The target was UPF0235 protein SAMN05428979_3401, from Alphaproteobacteria: MNARSPRPFEQVAGGGLRLRVRVTPKAAHDRVDGVVTRDDGLCVLKLRVRAVPDKGAANRAVIAFVARLLGLPKRDVRLVSGAAARVKLLELDADAQELAARLCSICDRAG

The starting binder was a nanobody (VHH): DVQLQASGGGSVQAGGSLRLSCVASQNLSDIWSVGWYRQVPGSQRERVALIVDGGIFYAGSVEGRFTISRDNAKNSIYLQMNNLKPEDSAVYYCRARDDNVYWGQGTQVTVSS

A model of the two together, with the target as the first chain:
């Protein structure tokens, strides 16, 4: 039985990365709050995004913030699950190893 | 806006060495990823070597033979390629990434048996 470090992301078939985020809207600034591992073992990256009154705007803000963190065009960051939920699943259409290395660094600094 | 200028490619026999250089138009200190990619005709560009937030990563096919390095004082990124093999023949591209992605033009490496 292998112990493994919890990660809020995994590589997907065909290349790219899937990232789990938990989003707190209505913040003064976009920022990374850290990583949390839930009781079920699911690891999520906690984010804050600038305050907006509707969920469509929150989703666009999350996509824009993640794209900026990773140097991606917005079209390469897709919301694939959780449009109405706090925990959202994003697909990142780029070099999975480079993005994973960047995300690991972000997670380590957020501690 | 960062502009990258790659050089150092050429022709060499198998077992030989080449050193690629990539000079940036401005300071690389805010860039979180720098690296080298390569492409053969008919294939996608593939990652060769990266420096990501200080961590160094190599493709398995080049590990132990290639060394990536960075000289911030000269705004430069290097790829030392030793023990070259014919399968290393490709166009090599340097790349930098922050909020945006910046590519250099390619430099051809040709390794003959």
């Amino acid at each position: 039985m292998n112990a493994r470090s919890p990660r809020p992301f995994e590589q997907v078939a065909g290349g790219g990365l899937r990232l789990r985020v938990r989003v707190t809207p209505k913040a003064a600034h976009d920022r990374v709050d850290g990583v949390v591992t839930r009781d079920d073992g699911l690891c999520v990256l906690k984010l804050r995004v600038r305050a907006v009154p509707d969920k469509g705007a929150a989703n666009r803000a999350v996509i824009a913030f993640v794209a900026r963190l990773l140097g991606l065009p917005k079209r390469d960051v897709r919301l694939v699950s959780g449009a109405a939920a706090r925990v959202k699943l994003l697909e990142l259409d780029a070099d999975a190893q480079e993005l994973a290395a960047r995300l690991c660094s972000i997670c380590d600094r957020a501690g | 806006d960062v502009q990258l200028q790659a050089s150092g490619g050429g022709s060499v026999q198998a077992g030989g060495s080449l050193r690629l250089s990539c000079v940036a138009s401005q300071n690389l200190s805010d860039i979180w990823s720098v690296g080298w990619y390569r492409q053969v005709p008919g294939s996608q560009r593939e990652r060769v070597a990266l420096i990501v937030d200080g961590g160094i990563f190599y493709a398995g096919s080049v590990e132990g033979r290639f060394t990536i390095s960075r000289d911030n004082a000269k705004n430069s990124i290097y790829l030392q390629m030793n023990n070259l093999k014919p399968e290393d023949s490709a166009v090599y591209y340097c790349r930098a990434r922050d909020d945006n992605v910046y590519w250099g033009q390619g430099t051809q490496v040709t390794v003959s048996s």

The site comprised a target helix bearing Q97, E98, A101, R102, S105 and R109, the nearby loop residue D95, and a second stretch where helical R68 and L70 led into a loop at G71. Numbering ran sequentially along each chain, with no antibody scheme. All structures and outcomes here were computed, so the effects are plausible predictions that no measurement has verified.

At the start, the binder's CDR1 lay against target L70, E98 and R102, and its CDR2 followed the helix from E98 to R109. CDR3 reached R68, L70, G71 and E98, while framework R47 met target D95 and Q97. Each mutant was made from the best design so far, called the parent.

The first mutation was D53E, in CDR2. Binder D53 formed salt bridges with target R102 and R109 and sat against S105, to which it was hydrogen-bonded. In terms of binding the target, D53E presumably made the binder inferior to the parent. The mutant had no reliable docking arrangement. Since the charge was conserved, the extra methylene probably put the carboxylate out of register with its partners.

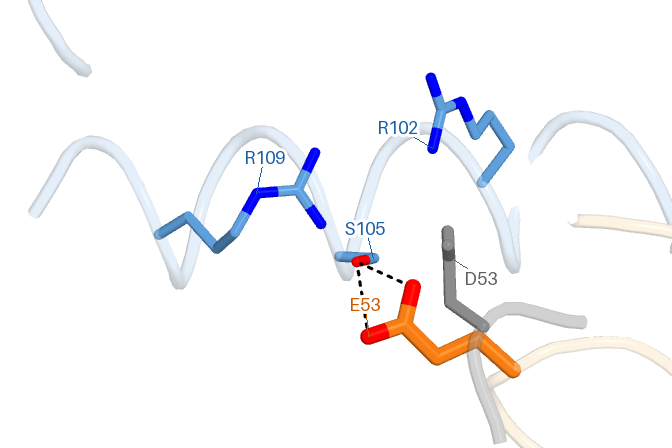
D53E beside target R102, S105 and R109, with the old side chain in gray, the new one in orange and target residues in blue. Only one of the repeated predictions is pictured each time, with dashes for its possible hydrogen bonds; the text goes by what most predictions agree on, which may be fewer bonds.

N100R changed a CDR3 asparagine that only grazed target G71. The model's output was improved binding, and this mutant became the parent. The arginine also made just a glancing contact with G71. The contacts did not explain the gain.

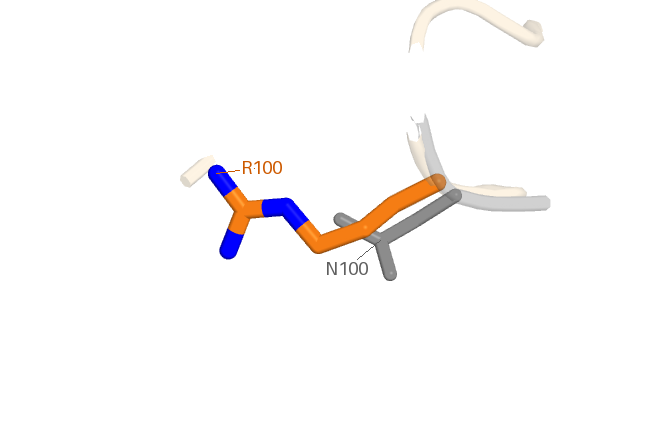
N100R, with no target residue near enough to be drawn.

V52A shortened a CDR2 valine that rested on target E98, A101 and R102. What it did, basically, was reduce predicted binding sharply. The model could not place the mutant with confidence. Valine's methyl groups likely filled the space against the helix, and alanine would have left a gap.

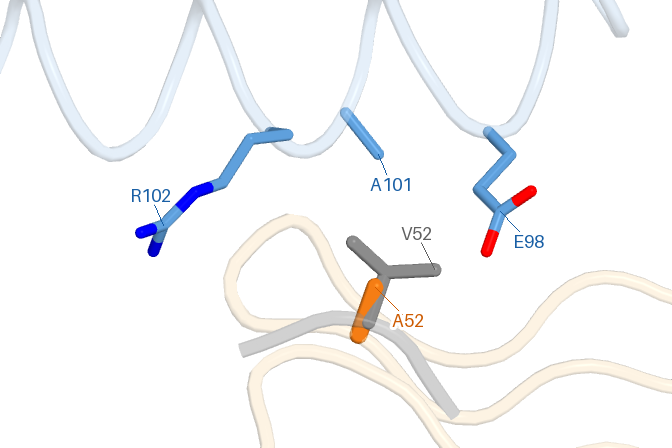
V52A overlaid on the parent's pose, with target E98, A101 and R102.

R95M replaced a CDR3 arginine that was salt-bridged to target E98. As a binder, this mutant was predicted to be far inferior to the parent. No dependable pose emerged. Methionine is long and flexible but neutral, which suggested that reach could not substitute for positive charge.

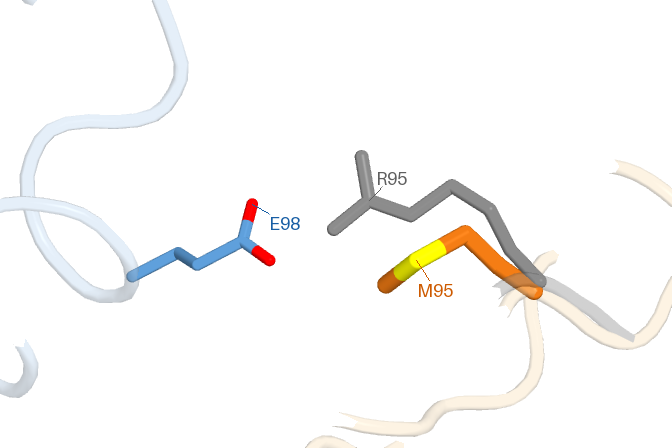
R95M overlaid on the parent's pose, with target E98.

R95T put a small polar residue in place of the same partner of target E98. The model returned greatly impaired binding and left the mutant's placement uncertain. A threonine hydroxyl can donate a hydrogen bond, but it was probably too far from the carboxylate, and it offered no countercharge.

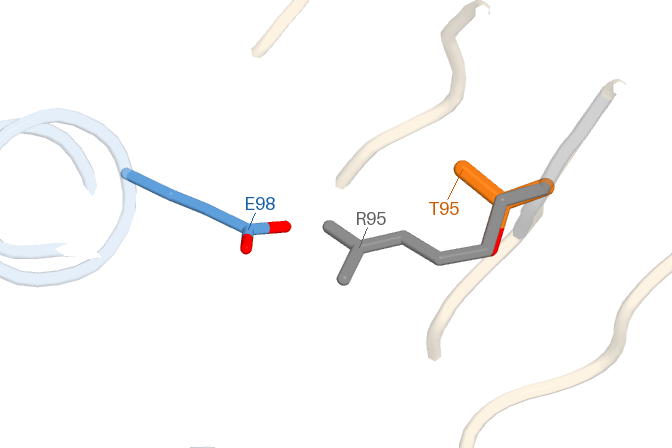
R95T overlaid on the parent's pose, with target E98.

R95V exchanged that salt-bridging arginine for a branched hydrophobic residue. Its computed effect was to cut binding severely, again without a trustworthy pose. Methionine, threonine and valine differed in size and polarity but were all uncharged, so the lost ion pair with target E98 was the likely common cause.

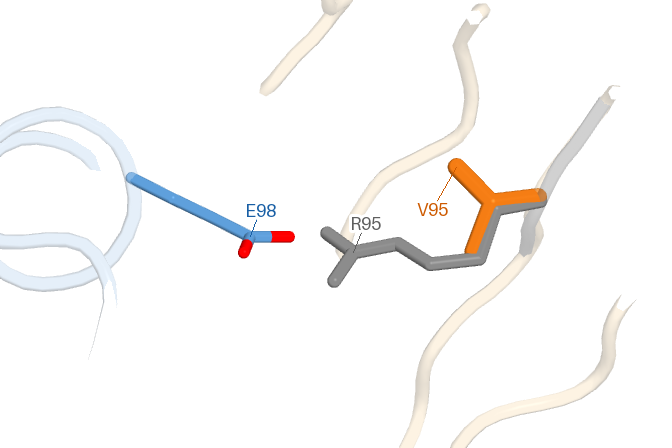
R95V overlaid on the parent's pose, with target E98.

V52D introduced an acid where the CDR2 valine lay on target E98, A101 and R102. Presumably it left the binder far inferior to the parent. The model settled on no convincing complex. Although target R102 was a possible partner, burying a carboxylate near A101 and the acidic E98 probably cost more than any pairing could repay.

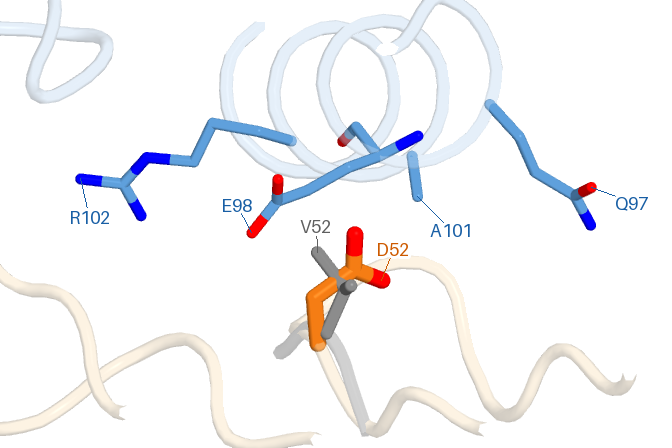
V52D overlaid on the parent's pose, with target Q97, E98, A101 and R102.

R97M altered another CDR3 arginine. Binder R97 hydrogen-bonded to the backbone of target L70 and G71, leaned on G71 and E98, and formed a salt bridge with E98. The model indicated impaired binding, and the docking was unresolved. Methionine could mimic the arginine's aliphatic stem, but presumably could not replace the guanidinium group that tied the loop backbone to E98.

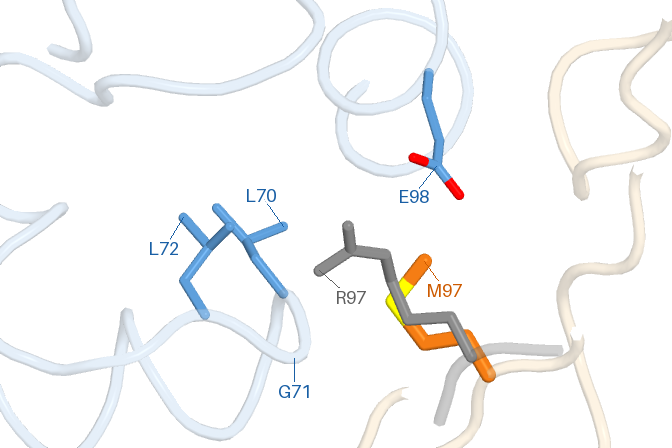
R97M overlaid on the parent's pose, with target L70, G71, L72 and E98.

V101L lengthened a CDR3 residue that just brushed target G71. What it did, in the prediction, was boost binding, and it was carried forward with N100R. Leucine remained at the fringe of G71. With no new contact to account for the gain, an effect on the shape of CDR3 was only a guess.

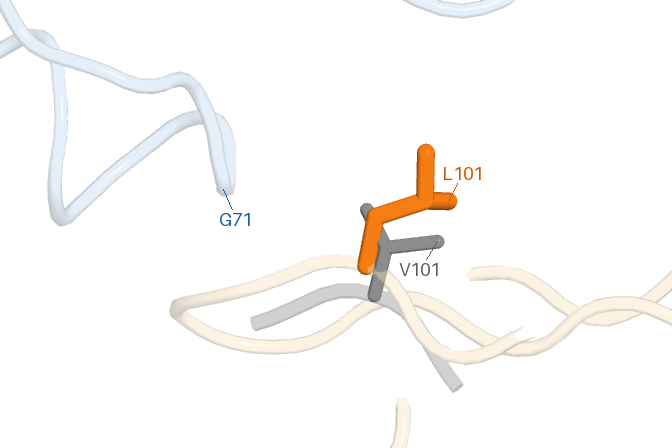
V101L beside target G71.

W32Y swapped aromatic residues in CDR1, where the tryptophan lay across target L70, E98 and R102. For binding the target, the mutant was expected to be inferior to the parent. Tyrosine stayed against L70 and R102 and added a hydrogen bond to the L70 backbone, but lost contact with E98. The new bond apparently did not make up for the broader surface of the indole.

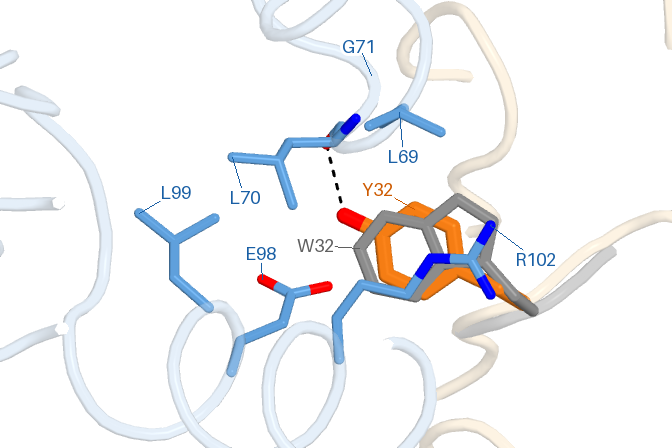
W32Y with target L70, E98, R102 and their neighbors.

D98G removed the side chain of a CDR3 residue whose backbone hydrogen-bonded to the backbone of target G71. The model's output was improved binding, so D98G joined the parent. Glycine kept the same bond, which needed no side chain. It may have let the loop turn more easily or helped by removing a negative charge, but the contacts did not reveal the cause.

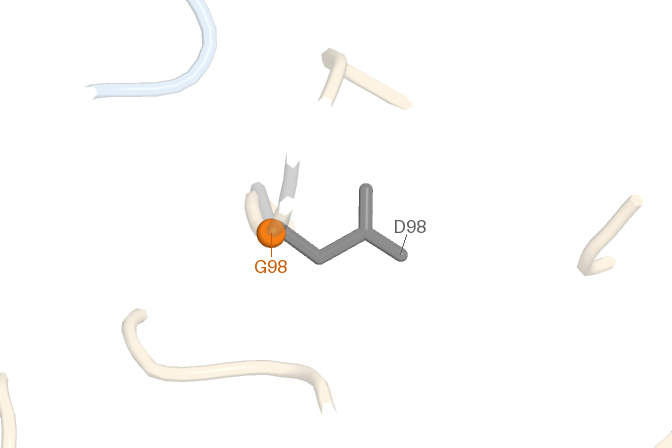
D98G, with no target residue close enough to appear.

S33R enlarged a CDR1 serine that sat against target E98 and hydrogen-bonded to it. In essence, it reduced predicted binding drastically. The mutant could not be positioned reliably. Arginine would seem a natural partner for glutamate, but binder R95 and R97 already surrounded E98, and there was probably no room for another long cation.

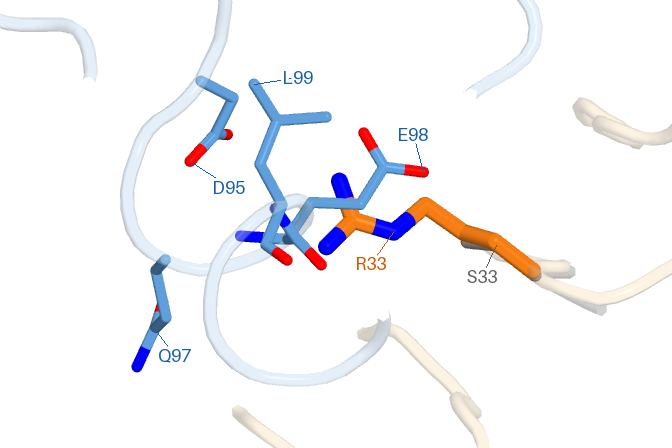
S33R overlaid on the parent's pose, with target D95, Q97, E98 and L99.

G98W placed a large aromatic group on the newly installed CDR3 glycine, whose contact was the backbone hydrogen bond to target G71. This presumably made the binder inferior to the parent. The bond survived, but binder W32 and S33 no longer nestled against target E98. The bulk may have shifted CDR1 slightly while adding no contact of its own.

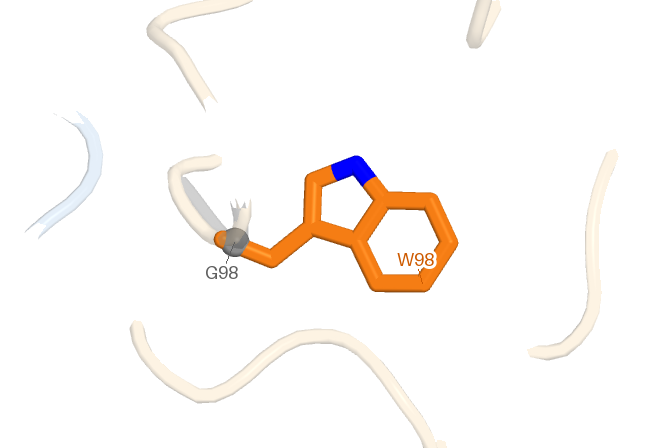
G98W, with no target residue within drawing range.

G55K added a positive side chain at a CDR2 position that had no persistent contact with the target. The model reported improved binding, and the mutation was kept. Lysine made no lasting contact either, so the interface offered no explanation. Like N100R and D98G, it made the binder more positive, though a role for overall charge remained speculative.

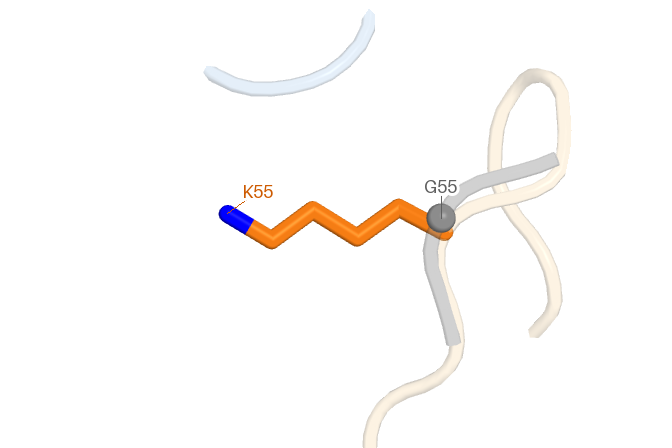
G55K, with no target residue near enough to be shown.

W32Q substituted a polar amide for the CDR1 tryptophan covering target L70, E98 and R102. What it did was lower computed binding steeply, leaving no credible pose. Tyrosine had been less damaging here, which suggested that this patch favored a flat aromatic face, with the larger ring system fitting best.

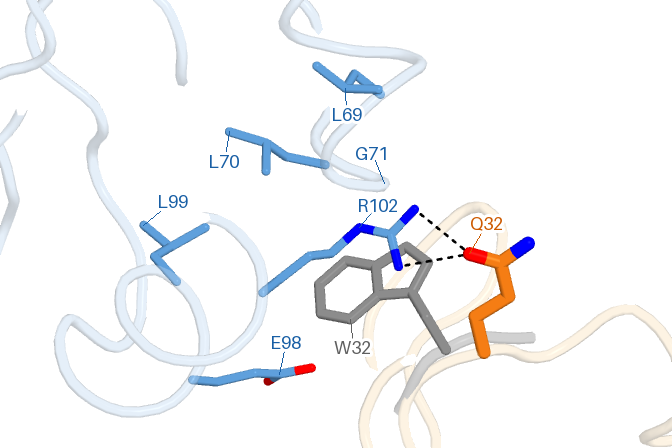
W32Q with target L70, E98, R102 and surrounding residues.

D53W revisited the CDR2 aspartate, which in the current parent paired with target R102 and both touched and hydrogen-bonded to S105. The mutant's predicted binding was far inferior to the parent's. Tryptophan lay against R102, S105 and R109, but the salt bridge and hydrogen bond were gone. Taken with D53E, this pointed to a need for both negative charge and a short side chain.

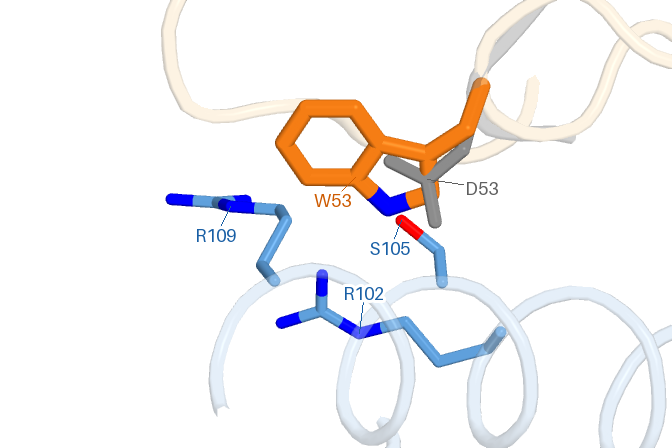
D53W beside target R102, S105 and R109.

R97L changed the CDR3 arginine that now hydrogen-bonded to the backbone of target G71, lay along G71 and E98, and ion-paired with E98. The model gave impaired binding. Leucine retained only the nonpolar contact with G71. As with methionine, a hydrophobic side chain apparently could not stand in for the arginine's charge and hydrogen bonding.

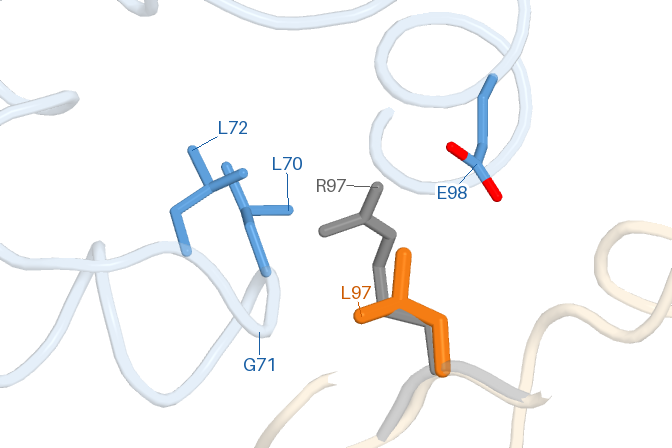
R97L with target L70, G71, L72 and E98.

V52I added one carbon to the CDR2 valine seated on target E98, A101 and R102. Basically, it reduced predicted binding. Isoleucine kept E98 and A101 but lost R102. Elsewhere, binder S33 lost its close fit against target E98, and binder F57 came away from target Q97. The drop was milder than with alanine or aspartate, consistent with a snug nonpolar space that isoleucine overfilled.

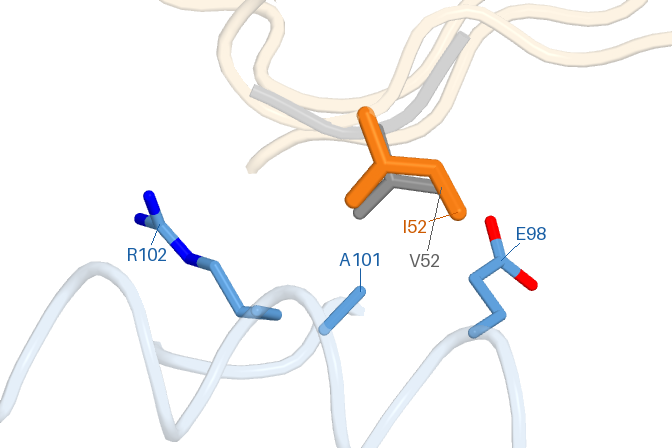
V52I beside target E98, A101 and R102.

The best design overall was G55K+D98G+N100R+V101L, with a confidently modelled interface and predicted binding far better than that of the starting nanobody: DVQLQASGGGSVQAGGSLRLSCVASQNLSDIWSVGWYRQVPGSQRERVALIVDGKIFYAGSVEGRFTISRDNAKNSIYLQMNNLKPEDSAVYYCRARGDRLYWGQGTQVTVSS

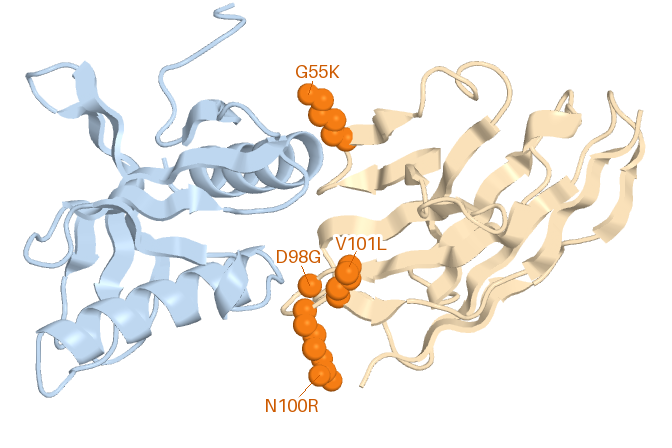
The whole final complex, with the target in pale blue, the binder in pale orange and side chains that differ from the start as orange spheres.

The predictions favored a binder organized around target E98. That glutamate was best served by arginines at binder positions 95 and 97, the latter also reaching the backbone of target G71, and by a small hydrogen-bonding serine at 33. The neighboring surface favored a broad tryptophan at 32, across target L70, E98 and R102, and a valine-sized hydrophobe at 52, against E98, A101 and R102. Farther along the helix, target R102 and S105 preferred the short acid D53. Binder R47, L50 and F57 also contacted the target, at D95 and Q97, at E98, and at Q97 and A101 respectively, but were never varied.

The predictions argued against neutral residues at binder 95 or 97, a long cation at 33, a smaller side chain at 32, and a change of size or charge at 52 or 53. Even the conservative D53E, W32Y and V52I lowered modelled binding. At binder 98, where the backbone did the bonding to target G71, glycine was favored over aspartate and tryptophan. The other predicted gains, from K55, R100 and L101, lay at or beyond the rim of the interface and brought no new contacts. The model thus favored preserving the central side chains and exploring the periphery.